Q: What is the target, and where does the binder sit on it? These are the starting sequences.

Target: MAHSGRKGTESQTMHLPGVAPAFHPALHREYCASVYVCHNFRLRSGSPNASFTDWIAARGYSSYAFLTAYNPYSNRQLSRADNLALAQVLRNRIKDLAIDAVPAAAVDVTGTWPEEVGLMLLGVDLGTALQLGREFQQNAILYGKTGNAAAVLWCECRLPSPI

Binder: MTKEEVEAELARLKKRFAEIEAESYLMEGDERFDDKMVEAKHALTFLAAILEANDDISPWQPKIKKLRRDIRALLAILEEMIEERIRSQ

Here is the predicted structure of the unmutated complex.
Amino acid sequence: MAHSGRKGTESQTMHLPGVAPAFHPALHREYCASVYVCHNFRLRSGSPNASFTDWIAARGYSSYAFLTAYNPYSNRQLSRADNLALAQVLRNRIKDLAIDAVPAAAVDVTGTWPEEVGLMLLGVDLGTALQLGREFQQNAILYGKTGNAAAVLWCECRLPSPI
Amino acid sequence: MTKEEVEAELARLKKRFAEIEAESYLMEGDERFDDKMVEAKHALTFLAAILEANDDISPWQPKIKKLRRDIRALLAILEEMIEERIRSQ
């Protein structure tokens, strides 16, 4: 999951030096402010969504993760065609792993960025979701379990490997 | 992730939180200090997610409740600090 570098023009104080840190507070704030849409559900970081978790429970799942292949590491130099090609690679990867998934998107509520199309992975464990985020060079994913608030989690976090 | 690794990371975050709390008044309006609070919040949130992912089958179950309580207490205080700085601009 990544927002484009267009947001850097307002805050610009969060420029990366020649070595990119694993965590970018300004990007994290943007990810947490986004709305993650899936079917008729609108998920937000920091908020539980009982309607959504009831819906996935009816399908046999108690966890979920949003993942996009768009704009690896927030690189907006990729064309729309490049992003669509990466999205197809992601869809194929998820099918190969037999992970149930539904279409989803990360929406910038300010209207500054185009939405980032992706997948809501259902029943995925945290370690697998983070690994997929790293595989597709995403800064972060949204992850949640039934009964808990969804959280934006960074895939290259300095913490010891989660699993 | 082992129990020892979770405990060590929480100890590191407790020390960092104490530093953040001690500096908060002196660093009013400092964007880099605000960034430190956001990073600490993310690290605590990540640790909580790890504990939840391992809750069902962890051999260190008796300590999970304490670790969760400690993490949630720090998160609550840190979230309040972040909100207060936003309100004060």

A: The target is a DUF3293 domain-containing protein from Lewinella sp. 4G2. Its site is largely hydrophobic, including F23, L126, L130, L153, W154 and L159, and the 89-residue minibinder meets it mainly through helix 2. All structures and binding effects here are model predictions, and experiments might show something different.

Q: Binder A49, in helix 2, grazes target L126 and L153. Would A49K help or hurt the interaction?

A: Hurt, and badly, in the prediction. No reliable pose emerges. A long, charged lysine probably fits poorly beside those leucines.

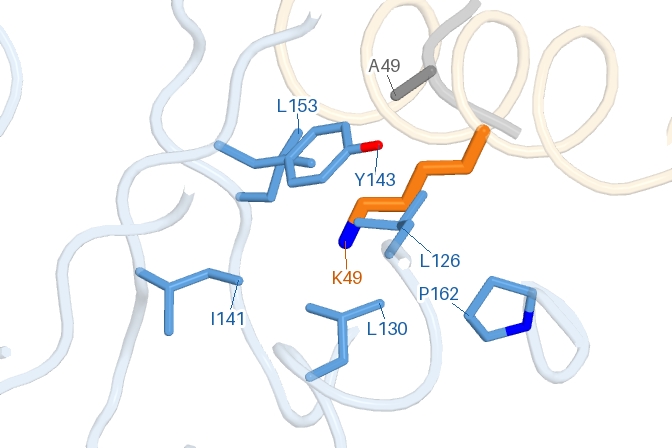
A49K overlaid on the parent's pose, with the old side chain gray, the new one orange and target residues, including L126 and L153, blue. Dashes in these pictures mark polar contacts in a single prediction; some don't hold up in repeat predictions, and the text doesn't count them.

Q: Binder F46 rests against target L130, L153, C157 and L159, while binder E5 grazes P160, T45 grazes A151 and L153, and L47 grazes L159. How would you categorise E5D, T45I, F46M and L47F together?

A: Predicted to be affinity-reducing. M46 keeps only target L153, and the light contacts persist. Losing the ring may be the cost, though this design cannot separate the four mutations.

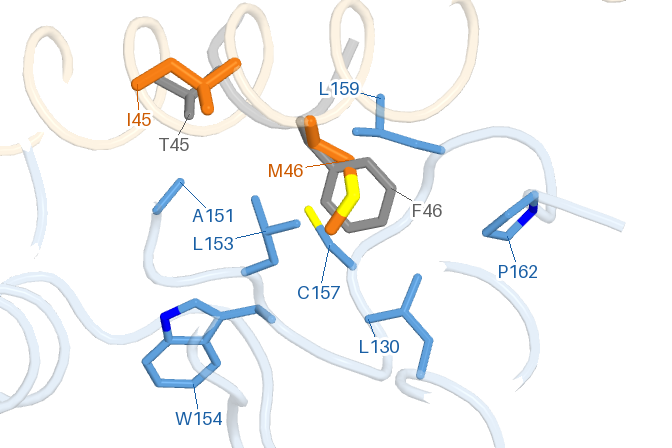
F46M and T45I with target L130, A151, L153, C157 and L159.

Q: Binder E39, in helix 2, lies against target F23. Is E39D an upgrade or a downgrade?

A: A large predicted downgrade, with no dependable pose. The charge is unchanged, so the shorter reach may be responsible.

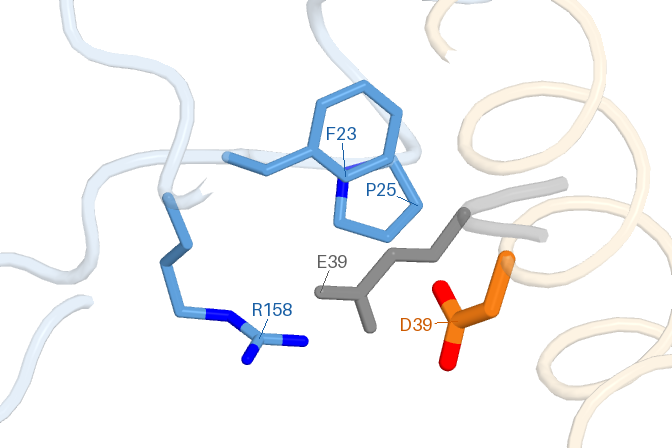
E39D overlaid on the parent's pose, with target F23, P25 and R158.

Q: Binder E9, in helix 1, contacts target L159. Is E9P a stronger binder?

A: No, it is predicted to bind about as well. Proline makes no lasting contact, suggesting that this one is dispensable. The parent stays.

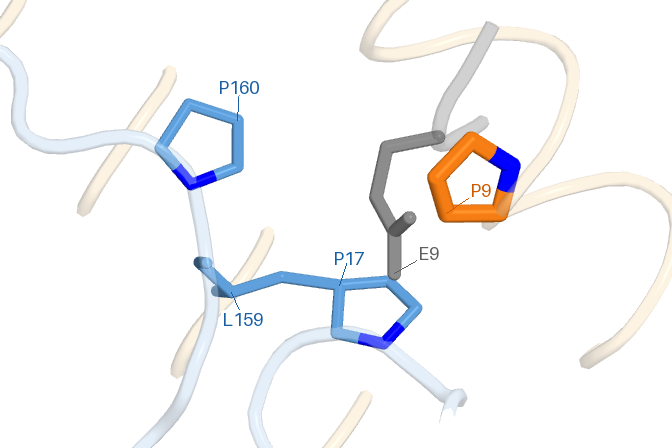
E9P with target P17, L159 and P160.

Q: Binder H42, in helix 2, nestles among target F23, H28, W154 and C157 and hydrogen-bonds to the W154 backbone. Would you expect H42L to destabilise the complex?

A: Yes, severe destabilisation is expected, and no convincing pose remains. Leucine offers neither the hydrogen bond nor the flat ring, and either could matter.

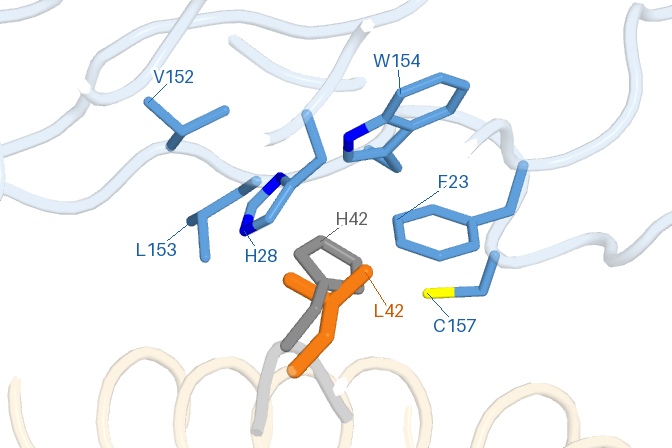
H42L with target F23, H28, W154 and C157.

Q: Binder M1 touches target P160, R12 sits near the like-charged R158, F46 covers the L153 patch, and E52 hydrogen-bonds to N148. Would M1H, R12Q, F46E and E52A make a stronger or weaker candidate?

A: Far weaker, the prediction suggests, with no trustworthy pose. Placing a charge on that hydrophobic patch is a plausible cause, but F46E is not isolated here.

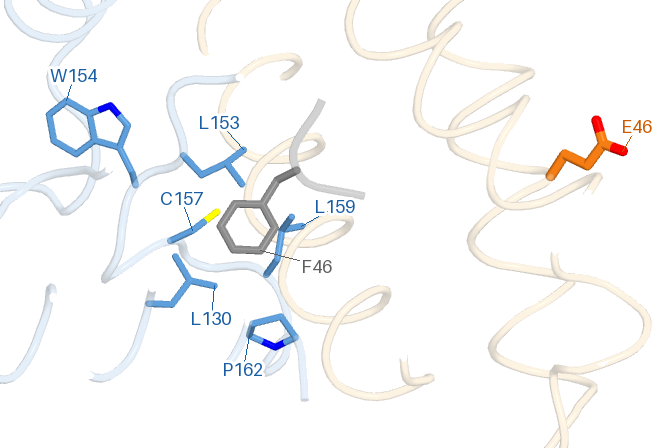
F46E overlaid on the parent's pose, with target L130, L153, C157 and L159.

Q: Would F46H alone help or hurt, given the phenylalanine's contacts with target L130, L153, C157 and L159?

A: Hurt, as modelled. Histidine retains L153 and C157 but loses the other two. The patch seems to prefer a larger, less polar ring.

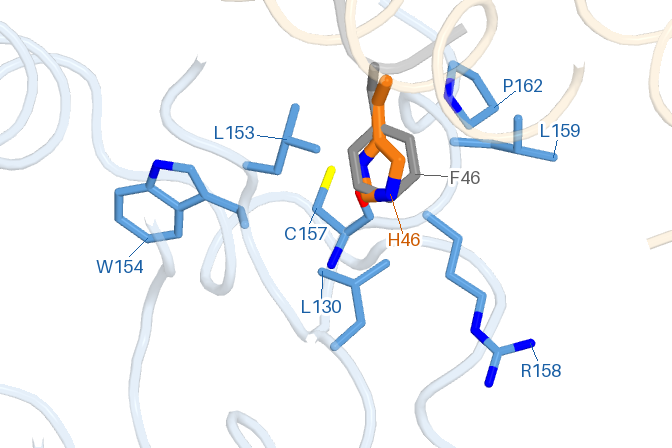
F46H with target L130, L153, C157 and L159.

Q: Binder R12, in helix 1, lies near target R158. Is R12Y affinity-enhancing, reducing or neutral?

A: Neutral, by prediction, so it is not kept. The pose shifts and tyrosine meets target P162 and I163, while binder M1 leaves P160. Gains and losses may cancel.

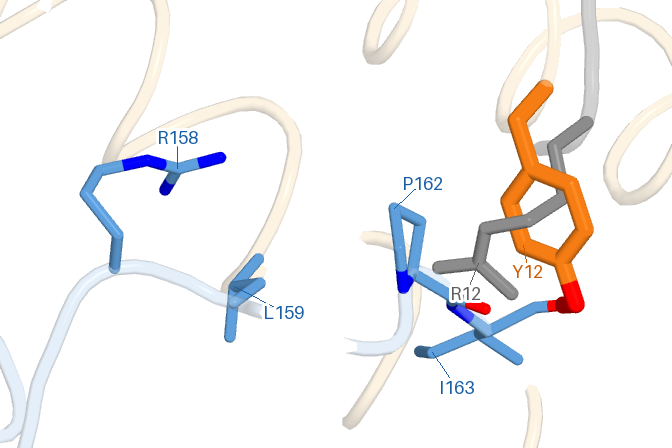
R12Y with target R158, P162 and I163.

Q: Back at binder E39, against target F23, is E39F an upgrade or a downgrade?

A: A steep computed downgrade, without a reliable pose. Since aspartate also fares badly, the position may need a long, flexible side chain.

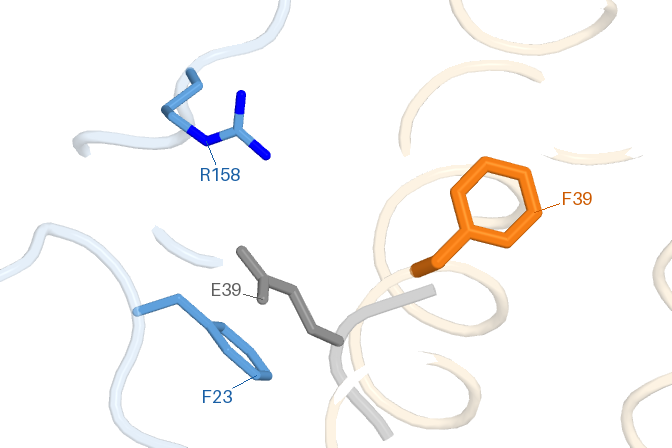
E39F overlaid on the parent's pose, with target F23 and R158.

Q: Binder K14, in helix 1, has no lasting target contact. Is K14Q a stronger binder?

A: Yes, it is predicted to be stronger, and it becomes the parent. Q14 makes no lasting contact either, but the pose shifts. Binder M1 trades target P160 for L126 and a backbone hydrogen bond to D125, and binder E5 nears that like-charged aspartate. Binder F46 loses C157, and E52 loses its hydrogen bond to N148. These contacts do not clearly explain the gain.

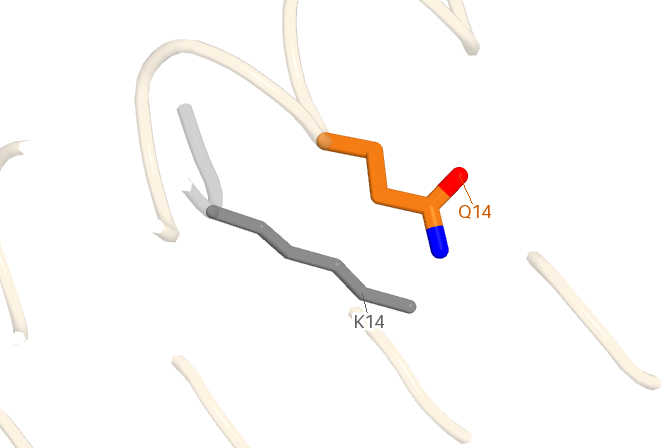
K14Q, with the old binder overlaid on the new pose and no target residue close enough to draw.

Q: Binder E23, also in helix 1, makes no persistent target contact. Would E23K destabilise the complex?

A: Yes, greatly, according to the model, which finds no dependable pose. Charge reversal might disturb the binder itself, but the contacts offer no explanation.

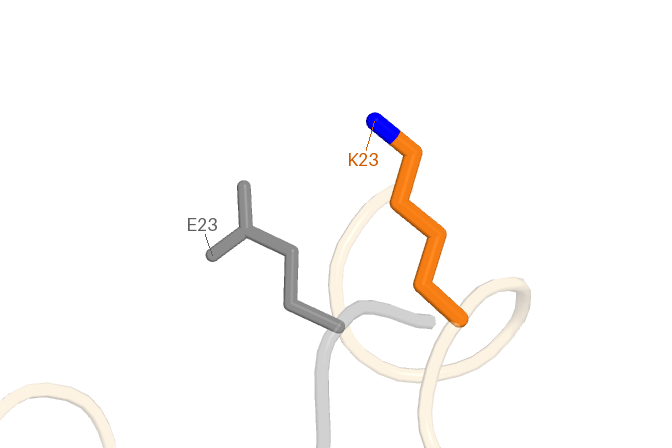
E23K overlaid on the parent's pose, with no target residue close enough to draw.

Q: In binder helix 2, K36 has no regular partner, while E39 touches target F23, A49 touches L153 and E52 touches N148. Would K36L, E39M, A49V and E52Q make a stronger or weaker candidate?

A: Stronger, it seems from the prediction, and all four carry forward. L36 grazes target L159, M39 spans F23 and L159, V49 meets L126, Y143 and L153, and Q52 stays on N148. Binder E19 and E23 also gain L159, and H42 gains L153. Meanwhile binder R12 loses E156, V38 loses H28, and D35 loses its salt bridge to R29. Broader hydrophobic packing probably helps, though no single mutation can take the credit.

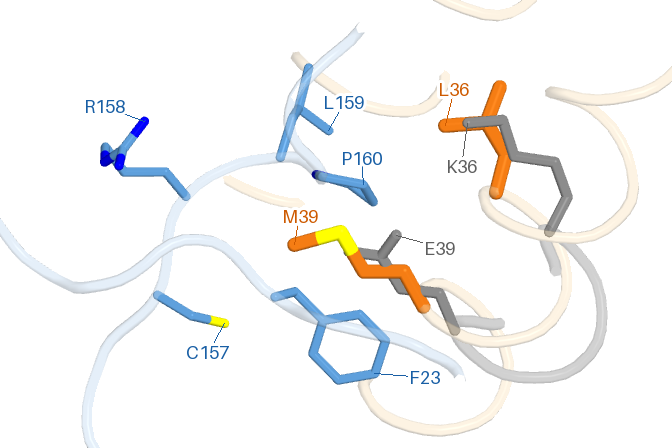
E39M and K36L with target F23, L159 and P160.

Q: Binder R69, in helix 3, has no consistent target contact. Would R69K help or hurt?

A: Neither, really, in the model. Lysine keeps the charge and likewise finds no partner, which may be why. The parent stays.

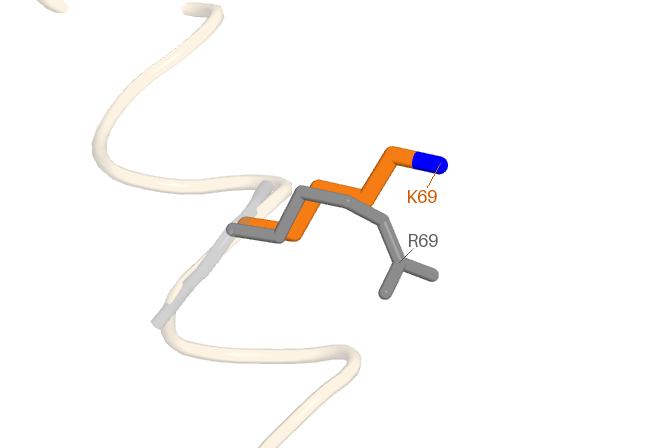
R69K, with no target residue close enough to draw.

Q: Binder R72, in helix 3, also lacks a target partner. How would you categorise R72E?

A: Predicted to be affinity-enhancing, making it the new parent. E72 has no lasting contact, but the pose shifts. Binder D35 regains its salt bridge to target R29 and V38 meets H28 and R29, while binder M1 leaves D125, L126 and G127. The benefit is presumably indirect.

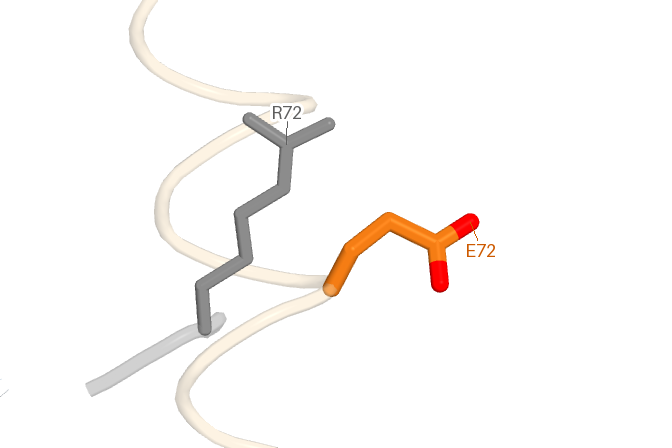
R72E, with the old binder overlaid on the new pose and no target residue close enough to draw.

Q: Binder A73, in helix 3, brushes target I163. Is A73H an upgrade or a downgrade?

A: Neither; it is a predicted sideways move and is not kept. Histidine lies against target P162, which apparently adds little.

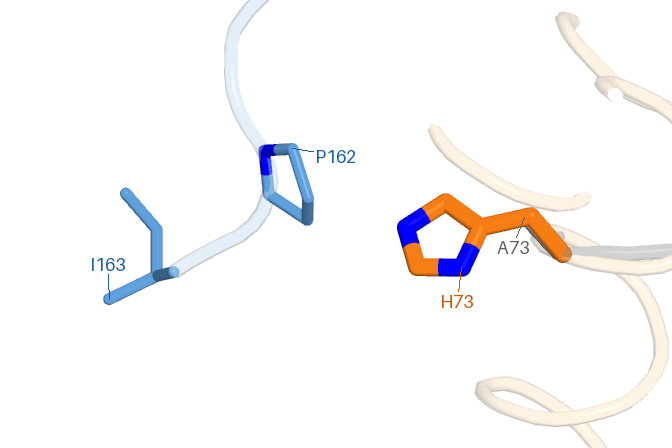
A73H with target P162 and I163.

Q: Binder M39 now contacts target F23, P25, L159 and P160. Is the reversion M39E a stronger binder?

A: No, it is expected to bind about as well, so M39 stays. Glutamate keeps only F23, while binder K63 gains a salt bridge to target E156 and binder D70 loses L159. Both long, flexible residues seem acceptable, so methionine may not explain the earlier gain.

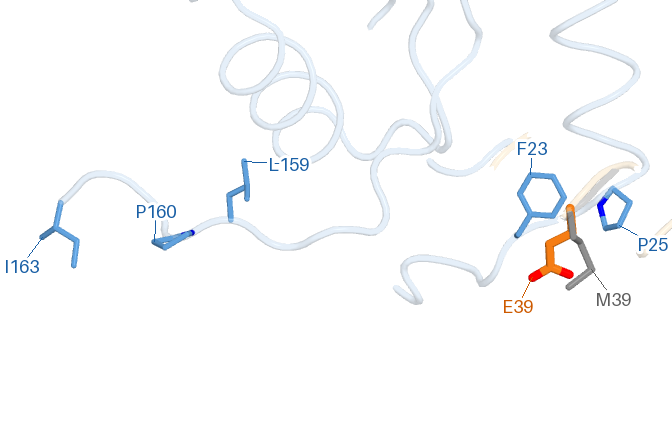
M39E with target F23, P25, L159 and P160.

Q: Which design is best overall?

A: The one carrying K14Q, K36L, E39M, A49V, E52Q and R72E. It is predicted to bind far better than the start, with a confidently modelled interface.

Its sequence: MTKEEVEAELARLQKRFAEIEAESYLMEGDERFDDLMVMAKHALTFLAVILQANDDISPWQPKIKKLRRDIEALLAILEEMIEERIRSQ

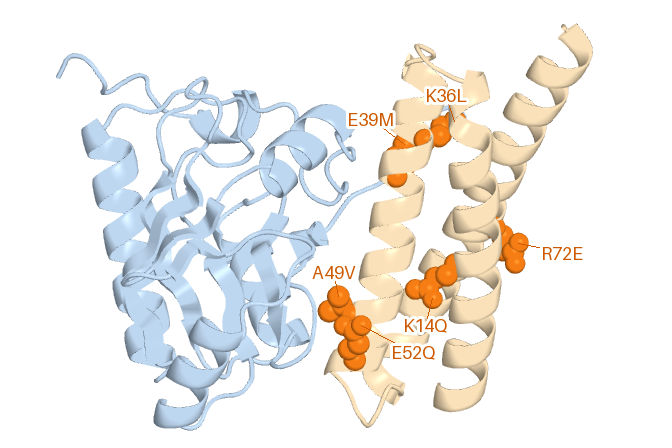
The final complex, with the target pale blue, the binder pale orange and side chains that differ from the start as orange spheres.

Q: What does this target want from a binder?

A: The predictions favor an interface carried by helix 2. Binder H42 supplies a ring and a hydrogen bond to the target's W154 backbone, and F46 supplies a hydrophobic ring for target L130 and L153. Binder position 39 suits flexible glutamate or methionine against target F23, and position 49 suits a small nonpolar residue near target L126 and L153. In the best design, binder D35 also pairs with target R29, and W60 in helix 3 covers target L126 and L130.

The predictions disfavor lysine at binder positions 23 and 49, aspartate or phenylalanine at 39, leucine at 42 and histidine at 46. They favor binder Q14 and E72, so positions without direct contact also deserve attention.